# Supplementary Note: Stepwise Redesign of a Nanobody Against the Sulfur Carrier Protein ThiS

The target was the sulfur carrier protein ThiS. The binder was a nanobody, and residues are numbered sequentially along each chain.

Target sequence (ThiS): MNHALPPDPPRATVTLGGEPHPLLPGDTLAALLQRLGHAPEAVATAVNGAFVARALRDSHVLRDGDQVHCFKPIVGG

Starting nanobody sequence: DVQLVESGGGLVHPGGSLRLSCAASGRTSSIFAMGWFRQAPGKDREFVAAIFVGGGGTYYADSVQGRFTISRDNDKNSVYLQMNSLKPEDTAVYYCAAELDDSEVSESGRAVYWGRGTQVTVSS

Here is the predicted structure of the unmutated complex.
């Protein structure tokens, strides 16, 4: 524990729907979605102007500055 | 294998409208979602709009929300992008893309297919 107060180290972030969101070291797209509570089979995703297929999310490592879009189905209306 | 062919691009004045079409052929029953992406000169490609093929809705980038509408033809594997109130910053090559269902990805590693793109130019 190197700090008594919240440290100021640069933190990697992505944008999620246009808003900054912190990354954990080694975050994959799958890990981010799980942390957000999204049902992985029900959403589609894009990172930096490309779809990322559901089967590839576990191997897609996110980096500082990535632009992430998560497309959730609209239920009801 | 899926093939995507875009059409409907062109030159239009600010405030004008264009309708882009994307026709999908091949293994179209394997498609999970379709969408539009765009790349302006000197910039990275960015997300514009997406639609779920099996129902569930549509999604838009903030920059186009309220001006662009993505829709899908129930009888054909075609997706449309109605672009209204066009601005010079909408100038780009617009690409159609399709994401396949997980079962179609596991062996080949190819899960996403792209069209060739169609140019949209908004200029006075």

All structures and binding effects described here are computed predictions, not experimental findings.

## Round 1: Val105Tyr

This edit replaced a CDR3 valine of the starting nanobody with tyrosine. In the presence of Val105Tyr, predicted binding to the target appeared severely diminished, and the starting design remained the current lead. Val105 had only grazed the target's Ala55. With tyrosine there, the model could not settle on a reliable placement of the binder, so no new contacts can be read. The likeliest reason is size: tyrosine is much larger than valine and may not have fitted where the original side chain made only light contact.

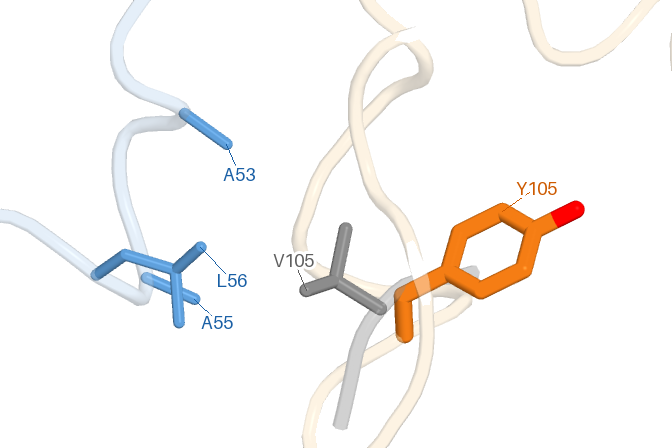
Close-up of Val105Tyr laid onto the earlier design's pose, with the old side chain in gray, the new one in orange and the target's Ala53, Ala55 and Leu56 in blue. These views use one predicted model apiece and draw its polar contacts as dashes; the text counts only contacts that most of the models share.

## Round 2: Phe52Leu

Here a CDR2 phenylalanine became leucine. The Phe52Leu change was predicted to help binding, by a plain margin, and it was carried forward as the new lead. Phe52 had packed against the target's Val43, Ala44, Phe71, Lys72 and Pro73, whereas Leu52 kept only Phe71 and Pro73. Elsewhere, the binder's Ala33 gained packing on the target's Phe51, while a backbone-to-backbone hydrogen bond between the binder's Gly56 and the target's Ile74 disappeared. On balance the contacts do not explain the gain. They show only that a smaller hydrophobic side chain was acceptable here.

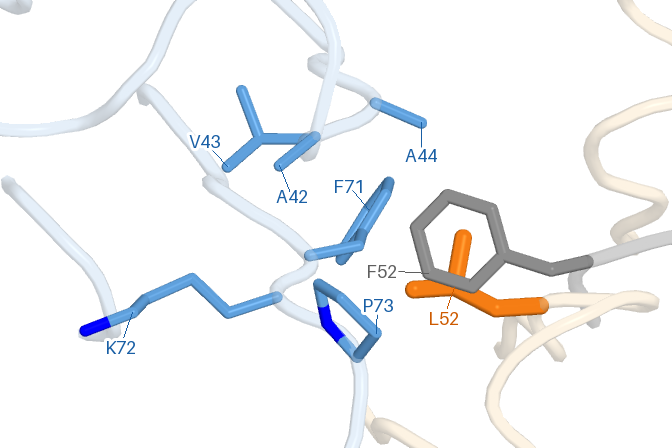
Close-up of Phe52Leu with the target's Ala42, Val43, Ala44, Phe71, Lys72 and Pro73.

## Round 3: Tyr59Arg + Val112Ile

This round paired a CDR2 edit, tyrosine to arginine, with a CDR3 edit, valine to isoleucine. Engagement of the target by the Tyr59Arg + Val112Ile variant was predicted to wane drastically, and the current lead was kept. In that lead, Tyr59 packed on the target's Phe71 and Lys72, and its side chain hydrogen-bonded to the backbone of Lys72. Val112 packed on the target's Phe51. The variant gave no dependable bound arrangement. Arginine would have brought a positive charge close to the target's Lys72, which may have contributed, but the pair was not separated.

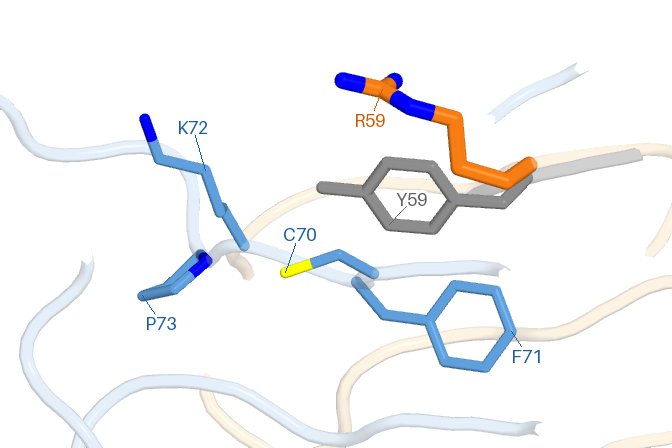
Close-up of Tyr59Arg laid onto the earlier design's pose, with the target's Cys70, Phe71, Lys72 and Pro73.

## Round 4: Gly55Pro + Val112Thr

A CDR2 glycine was changed to proline and the CDR3 valine at position 112 to threonine. In the presence of Gly55Pro + Val112Thr, predicted binding appeared severely diminished, so the lead did not change. Gly55 had lightly brushed the target's Ile74, and Val112 had packed on its Phe51. Neither new residue could be placed with any certainty. Proline is far more rigid than glycine and may have disturbed the CDR2 loop, though threonine's added polarity beside Phe51 could also have mattered. The round cannot divide the blame.

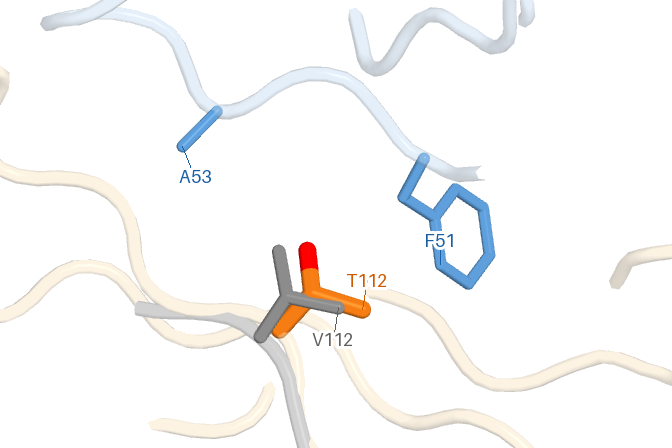
Close-up of Val112Thr laid onto the earlier design's pose, with the target's Phe51 and Ala53.

## Round 5: Phe32Leu

The single edit was in CDR1, phenylalanine to leucine. The Phe32Leu change was predicted to hurt binding badly, and the current lead stood. Phe32 had packed against the target's Val43 and Ala44, a small hydrophobic patch. The model offered no trustworthy position for Leu32. Leucine is still hydrophobic, so the loss probably reflects the missing bulk and aromatic ring of phenylalanine.

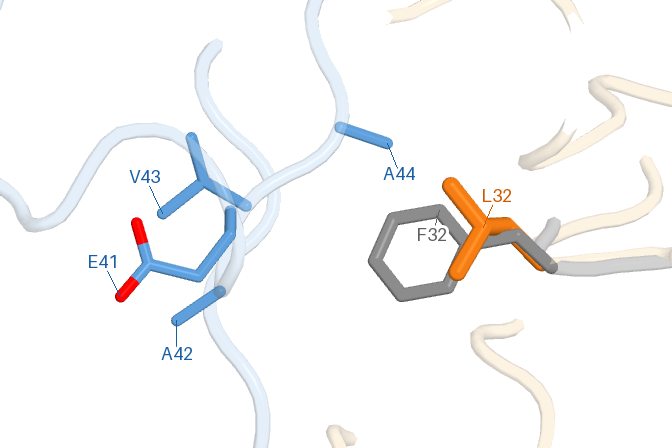
Close-up of Phe32Leu laid onto the earlier design's pose, with the target's Glu41, Ala42, Val43 and Ala44.

## Round 6: Ala50Gly + Tyr59Glu

Two CDR2 residues changed together: alanine to glycine at position 50 and tyrosine to glutamate at position 59. Engagement of the target by the Ala50Gly + Tyr59Glu variant was predicted to intensify, plainly, and the pair became the new lead. The binder's Ala50 had packed on the target's Phe51 and Phe71; Gly50 only skimmed Phe71. Tyr59 gave up its contacts with Lys72, while Glu59 formed a hydrogen bond to the target's His69 and packed on His69 and Phe71. The binder's Phe47 also gained contact with the target's Ala46, and Leu52 with its Ala44. The new polar bond to His69 is a plausible source of the gain, but the two edits were never tested apart.

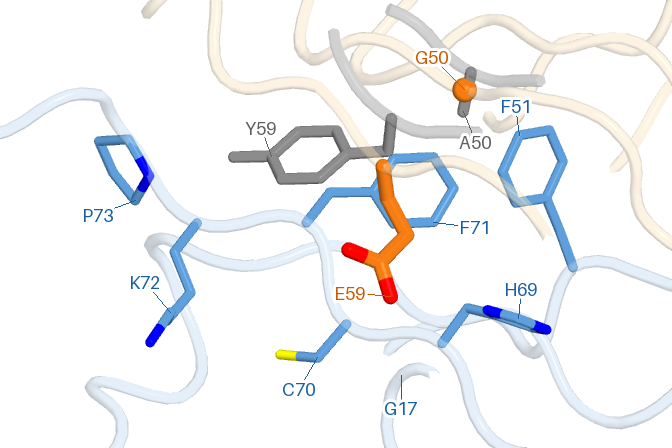
Close-up of Tyr59Glu and Ala50Gly with the target's Gly17, Phe51, His69, Cys70, Phe71, Lys72 and Pro73.

## Round 7: Glu99Ile + Ser103Thr

Both edits lay in CDR3, glutamate to isoleucine and serine to threonine. In the presence of Glu99Ile + Ser103Thr, predicted binding appeared essentially unaffected, and the lead was retained. Glu99 had packed on the target's Phe51 and Ala53 and hydrogen-bonded through its side chain to the backbone of Arg54. Ile99 kept the packing but lost that bond. Position 103 had no lasting contact before or after. The binder's Asp101 also lost its salt bridge with the target's Arg54, Phe32 exchanged Arg54 for Ala42, and Ala33 left Phe51. Isoleucine's hydrophobic fit beside Phe51 may have offset the lost polar contacts.

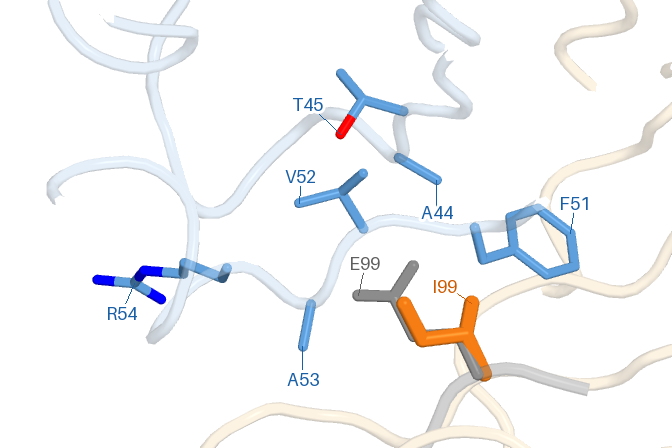
Close-up of Glu99Ile with the target's Ala44, Thr45, Phe51, Val52, Ala53 and Arg54.

## Round 8: Gly50Phe

The CDR2 glycine introduced earlier was now replaced with phenylalanine. The Gly50Phe change was predicted to hurt binding severely, and the current lead was kept. Gly50 had hardly met the target's Phe71. Phe50 packed on the target's Ala44, Thr45, Phe51, His69 and Cys70, but the binder's Phe47 lost Phe71 and Leu52 lost Lys72 and Pro73. The large ring probably crowded its neighbors, so its own new contacts did not amount to a better interface.

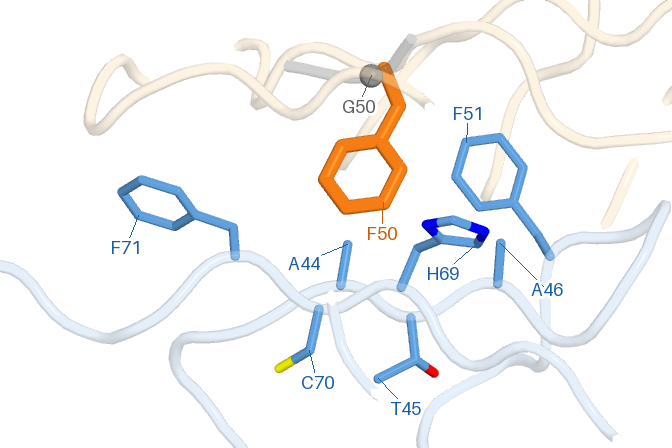
Close-up of Gly50Phe with the target's Ala44, Thr45, Ala46, Phe51, His69, Cys70 and Phe71.

## Round 9: Gly57Leu

Another CDR2 glycine was changed, this time to leucine. Engagement of the target by the Gly57Leu variant was predicted to wane, clearly though not drastically, and the lead stayed in place. Gly57 had lightly touched the target's Lys72 and Ile74. Leu57 packed on the target's Pro73, while the binder's Leu52 lost both Lys72 and Pro73. The added side chain seems to have taken over a surface that Leu52 already covered.

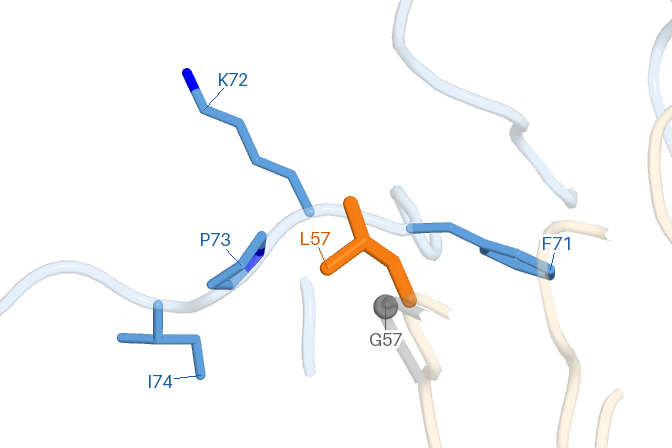
Close-up of Gly57Leu with the target's Phe71, Lys72, Pro73 and Ile74.

## Round 10: Gly55Ala + Glu99Lys

This round combined glycine to alanine in CDR2 with glutamate to lysine in CDR3. In the presence of Gly55Ala + Glu99Lys, predicted binding appeared severely diminished, and the edits were dropped. Gly55 had barely reached the target's Ile74. Glu99 had packed on Phe51 and Ala53 and bonded to the backbone of Arg54. The variant had no well-defined placement. Lysine would have set a positive charge near the target's Arg54, a likely source of repulsion, although the contribution of Gly55Ala is unknown.

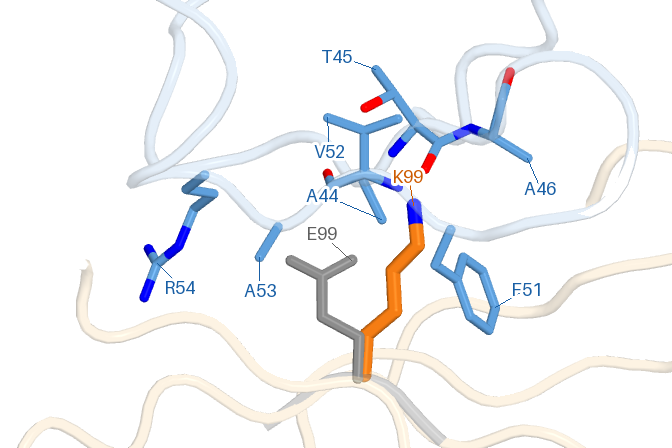
Close-up of Glu99Lys laid onto the earlier design's pose, with the target's Ala44, Thr45, Ala46, Phe51, Val52, Ala53 and Arg54.

## Round 11: Val105Ile

Position 105 in CDR3 was revisited, with isoleucine in place of valine. The Val105Ile change was predicted to be neutral for binding, and the current lead was left as it was. Val105 had no lasting target contact in this lead, and Ile105 only just met the target's Ala55. Isoleucine is only slightly larger than valine, so it was probably accommodated where tyrosine was not.

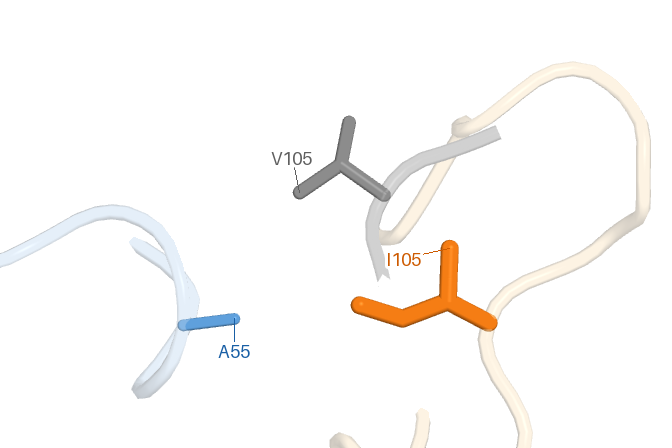
Close-up of Val105Ile, with the old binder laid onto the new pose and the target's Ala55.

## Round 12: Gly35Asp + Asp101Pro

A CDR1 glycine became aspartate while a CDR3 aspartate became proline. Engagement of the target by the Gly35Asp + Asp101Pro variant was predicted to wane drastically, leaving the lead unchanged. Gly35 had lightly touched the target's Phe51, and Asp101 had formed a salt bridge with its Arg54. No new contacts could be assigned. A charged side chain facing the hydrophobic Phe51 is one probable problem, but the loss of Asp101 was not tested separately.

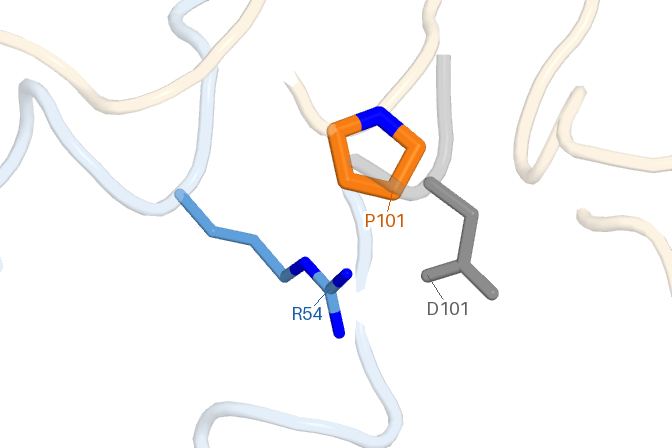
Close-up of Asp101Pro laid onto the earlier design's pose, with the target's Arg54.

## Round 13: Ala97Phe + Asp101Phe

Two CDR3 residues, an alanine and an aspartate, were both changed to phenylalanine. In the presence of Ala97Phe + Asp101Phe, predicted binding appeared severely diminished, and the current lead held. Ala97 had packed on the target's Phe51, and Asp101 had paired with its Arg54. Neither phenylalanine settled into an interpretable position. Phe97 may simply have been too large for a site where alanine already met Phe51, but the two edits cannot be told apart.

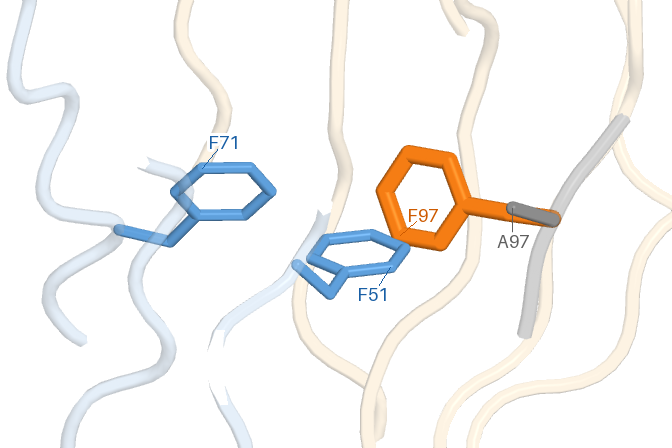
Close-up of Ala97Phe laid onto the earlier design's pose, with the target's Phe51 and Phe71.

## Round 14: Gly35Glu

The CDR1 glycine at position 35 was changed to glutamate, alone. The Gly35Glu change was predicted to hurt binding severely, and it was not carried forward. Gly35 had made only slight contact with the target's Phe51, and the model found no stable placement for the variant. Glutamate brings both length and negative charge to a hydrophobic surface, and either could explain the loss.

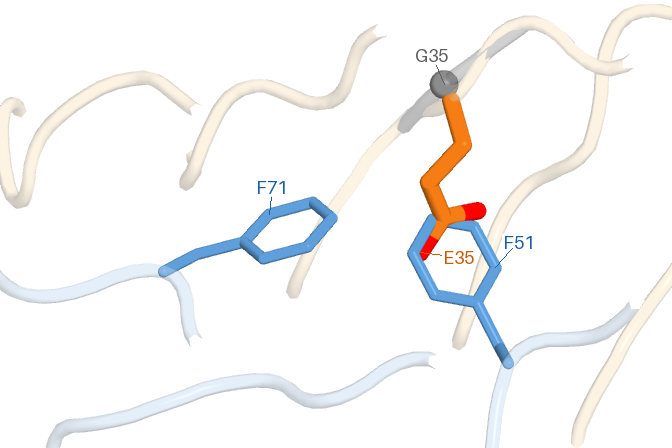
Close-up of Gly35Glu laid onto the earlier design's pose, with the target's Phe51 and Phe71.

## Round 15: Gly35Ala + Asp102Tyr

Here the CDR1 glycine became alanine and a CDR3 aspartate became tyrosine. Engagement of the target by the Gly35Ala + Asp102Tyr variant was predicted to intensify, plainly, and the pair was carried forward as the new lead. Ala35 packed on the target's Phe51 and Phe71, where Gly35 had only brushed Phe51. Asp102, without a lasting contact in the previous lead, gave way to a tyrosine that packed on the target's Arg54 and Ala55. The binder's Ala33 gained Phe71 and Glu59 gained Cys70. In exchange, Phe32, Glu99 and Asp101 lost their contacts with Arg54. The added hydrophobic and aromatic packing probably outweighed those losses, but credit cannot be assigned to either edit alone.

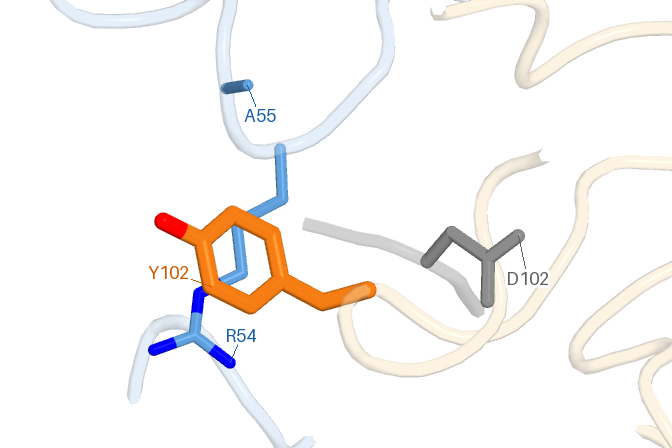
Close-up of Asp102Tyr with the target's Arg54 and Ala55.

## Round 16: Phe32Leu + Leu52Phe

This round shortened the CDR1 phenylalanine to leucine and returned phenylalanine to position 52 in CDR2. In the presence of Phe32Leu + Leu52Phe, predicted binding appeared diminished, by a plain margin, and the current lead was kept. Phe32 had packed on the target's Ala42, Val43 and Ala44; Leu32 made only faint contact with the last two. Phe52 kept all of Leu52's contacts and added Ala42 and Val43. The binder's Ala35 lost Phe71, and Glu59 lost Cys70. Phe52 appears to have covered only part of what Phe32 had provided.

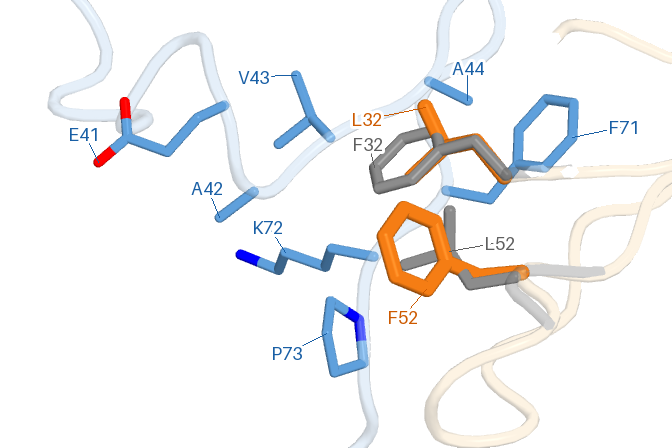
Close-up of Leu52Phe and Phe32Leu with the target's Glu41, Ala42, Val43, Ala44, Phe71, Lys72 and Pro73.

## Round 17: Leu52Phe + Tyr102Trp

Phenylalanine was again placed at CDR2 position 52, now alongside tyrosine to tryptophan in CDR3. The Leu52Phe + Tyr102Trp change was predicted to hurt binding severely, and the lead remained. Phe52 gained the target's Ala42 and Val43 but gave up Ala44. Trp102 stayed on Arg54 but lost Ala55. The binder's Phe32 gained Glu41, Glu99 regained its bond to the backbone of Arg54, and Ala35 lost Phe71. These mixed exchanges do not account for so large a drop, and the round does not show which edit was responsible.

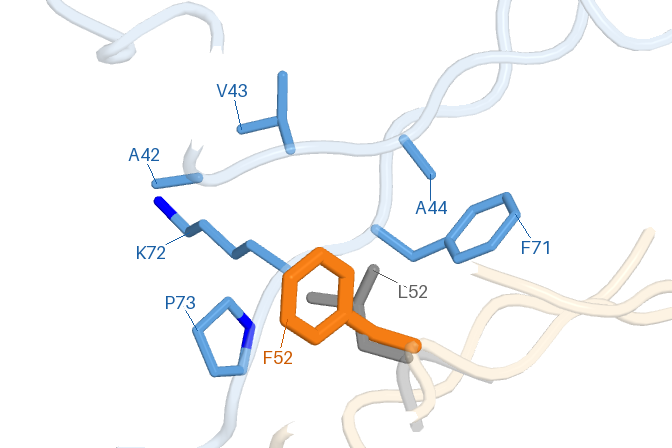
Close-up of Leu52Phe with the target's Ala42, Val43, Ala44, Phe71, Lys72 and Pro73.

## Round 18: Phe32Leu

The CDR1 edit from phenylalanine to leucine was now made by itself in the current lead. Engagement of the target by the Phe32Leu variant was predicted to wane drastically, and the lead was unchanged. Phe32 had packed on the target's Ala42, Val43 and Ala44, and no reliable contacts could be read for Leu32. As in the earlier background, leucine probably lacked the size and aromatic surface needed to fill this site.

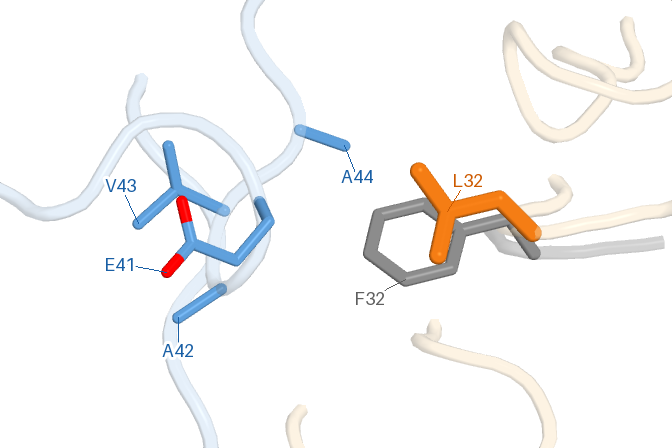
Close-up of Phe32Leu with the target's Glu41, Ala42, Val43 and Ala44.

## Round 19: Ala33Trp + Glu59His

A CDR1 alanine was changed to tryptophan and the CDR2 glutamate at position 59 to histidine. In the presence of Ala33Trp + Glu59His, predicted binding appeared severely diminished, and the current lead was retained. Ala33 had packed on the target's Phe51 and Phe71. Glu59 had hydrogen-bonded to His69 while packing on His69, Cys70 and Phe71. The variant yielded no usable arrangement. Tryptophan may have been too bulky for the space held by alanine, though the loss of glutamate's acidic group could also have contributed.

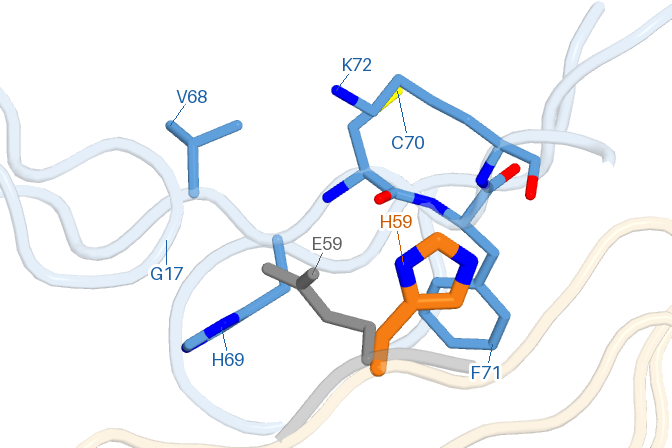
Close-up of Glu59His laid onto the earlier design's pose, with the target's Gly17, Val68, His69, Cys70, Phe71 and Lys72.

## The Final Design

The best design was the lead formed in round 15, combining Phe52Leu, Ala50Gly, Tyr59Glu, Gly35Ala and Asp102Tyr. Its predicted binding was far stronger than that of the starting nanobody.

Final nanobody sequence: DVQLVESGGGLVHPGGSLRLSCAASGRTSSIFAMAWFRQAPGKDREFVAGILVGGGGTEYADSVQGRFTISRDNDKNSVYLQMNSLKPEDTAVYYCAAELDYSEVSESGRAVYWGRGTQVTVSS

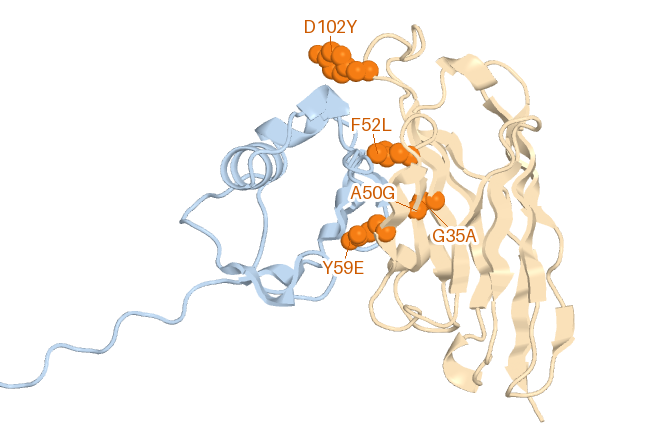
The whole final complex, with the target in pale blue, the binder in pale orange and the side chains that differ from the start shown as orange spheres.

## What This Target Wants From a Binder

The predictions favor a largely hydrophobic interface centered on the target's Phe51 and Phe71. Small residues suit the binder positions closest to them. Alanine at 35 arrived in a successful pair, whereas glutamate there failed alone and aspartate failed in a pair. Alanine also served at 33 and 97, where larger aromatic residues appeared only in losing pairs. At position 50, glycine was compatible with a gain and phenylalanine was strongly disfavored.

Position 32 calls for phenylalanine against the target's Ala42, Val43 and Ala44, since leucine lost in every test. Position 52 favors leucine over phenylalanine: the direct exchange helped, and both reversals lost, though each came with another edit. At position 59, glutamate is favored for its bond to His69, with the caution that it arrived alongside Ala50Gly. Arginine and histidine there fell in losing pairs.

Near the target's Arg54 and Ala55, tyrosine at 102 is favored, again from a paired edit. Position 99 tolerated isoleucine, while lysine belonged to a failed pair. Position 105 tolerated isoleucine but not tyrosine. Glycine is the safer choice at 57, and probably at 55, where both alternatives were tested only in pairs.

The framework also contributes: Phe37, Phe47 and Trp114 pack on the target, and Arg45 bonds to the backbone of its Gly49. These positions were never varied, so keeping them is a cautious choice rather than a tested lesson. Overall, the predictions favor close hydrophobic packing with a few well-placed polar groups, and they advise against bulk in tight sites, charge facing Phe51, and added positive charge near Arg54 or Lys72.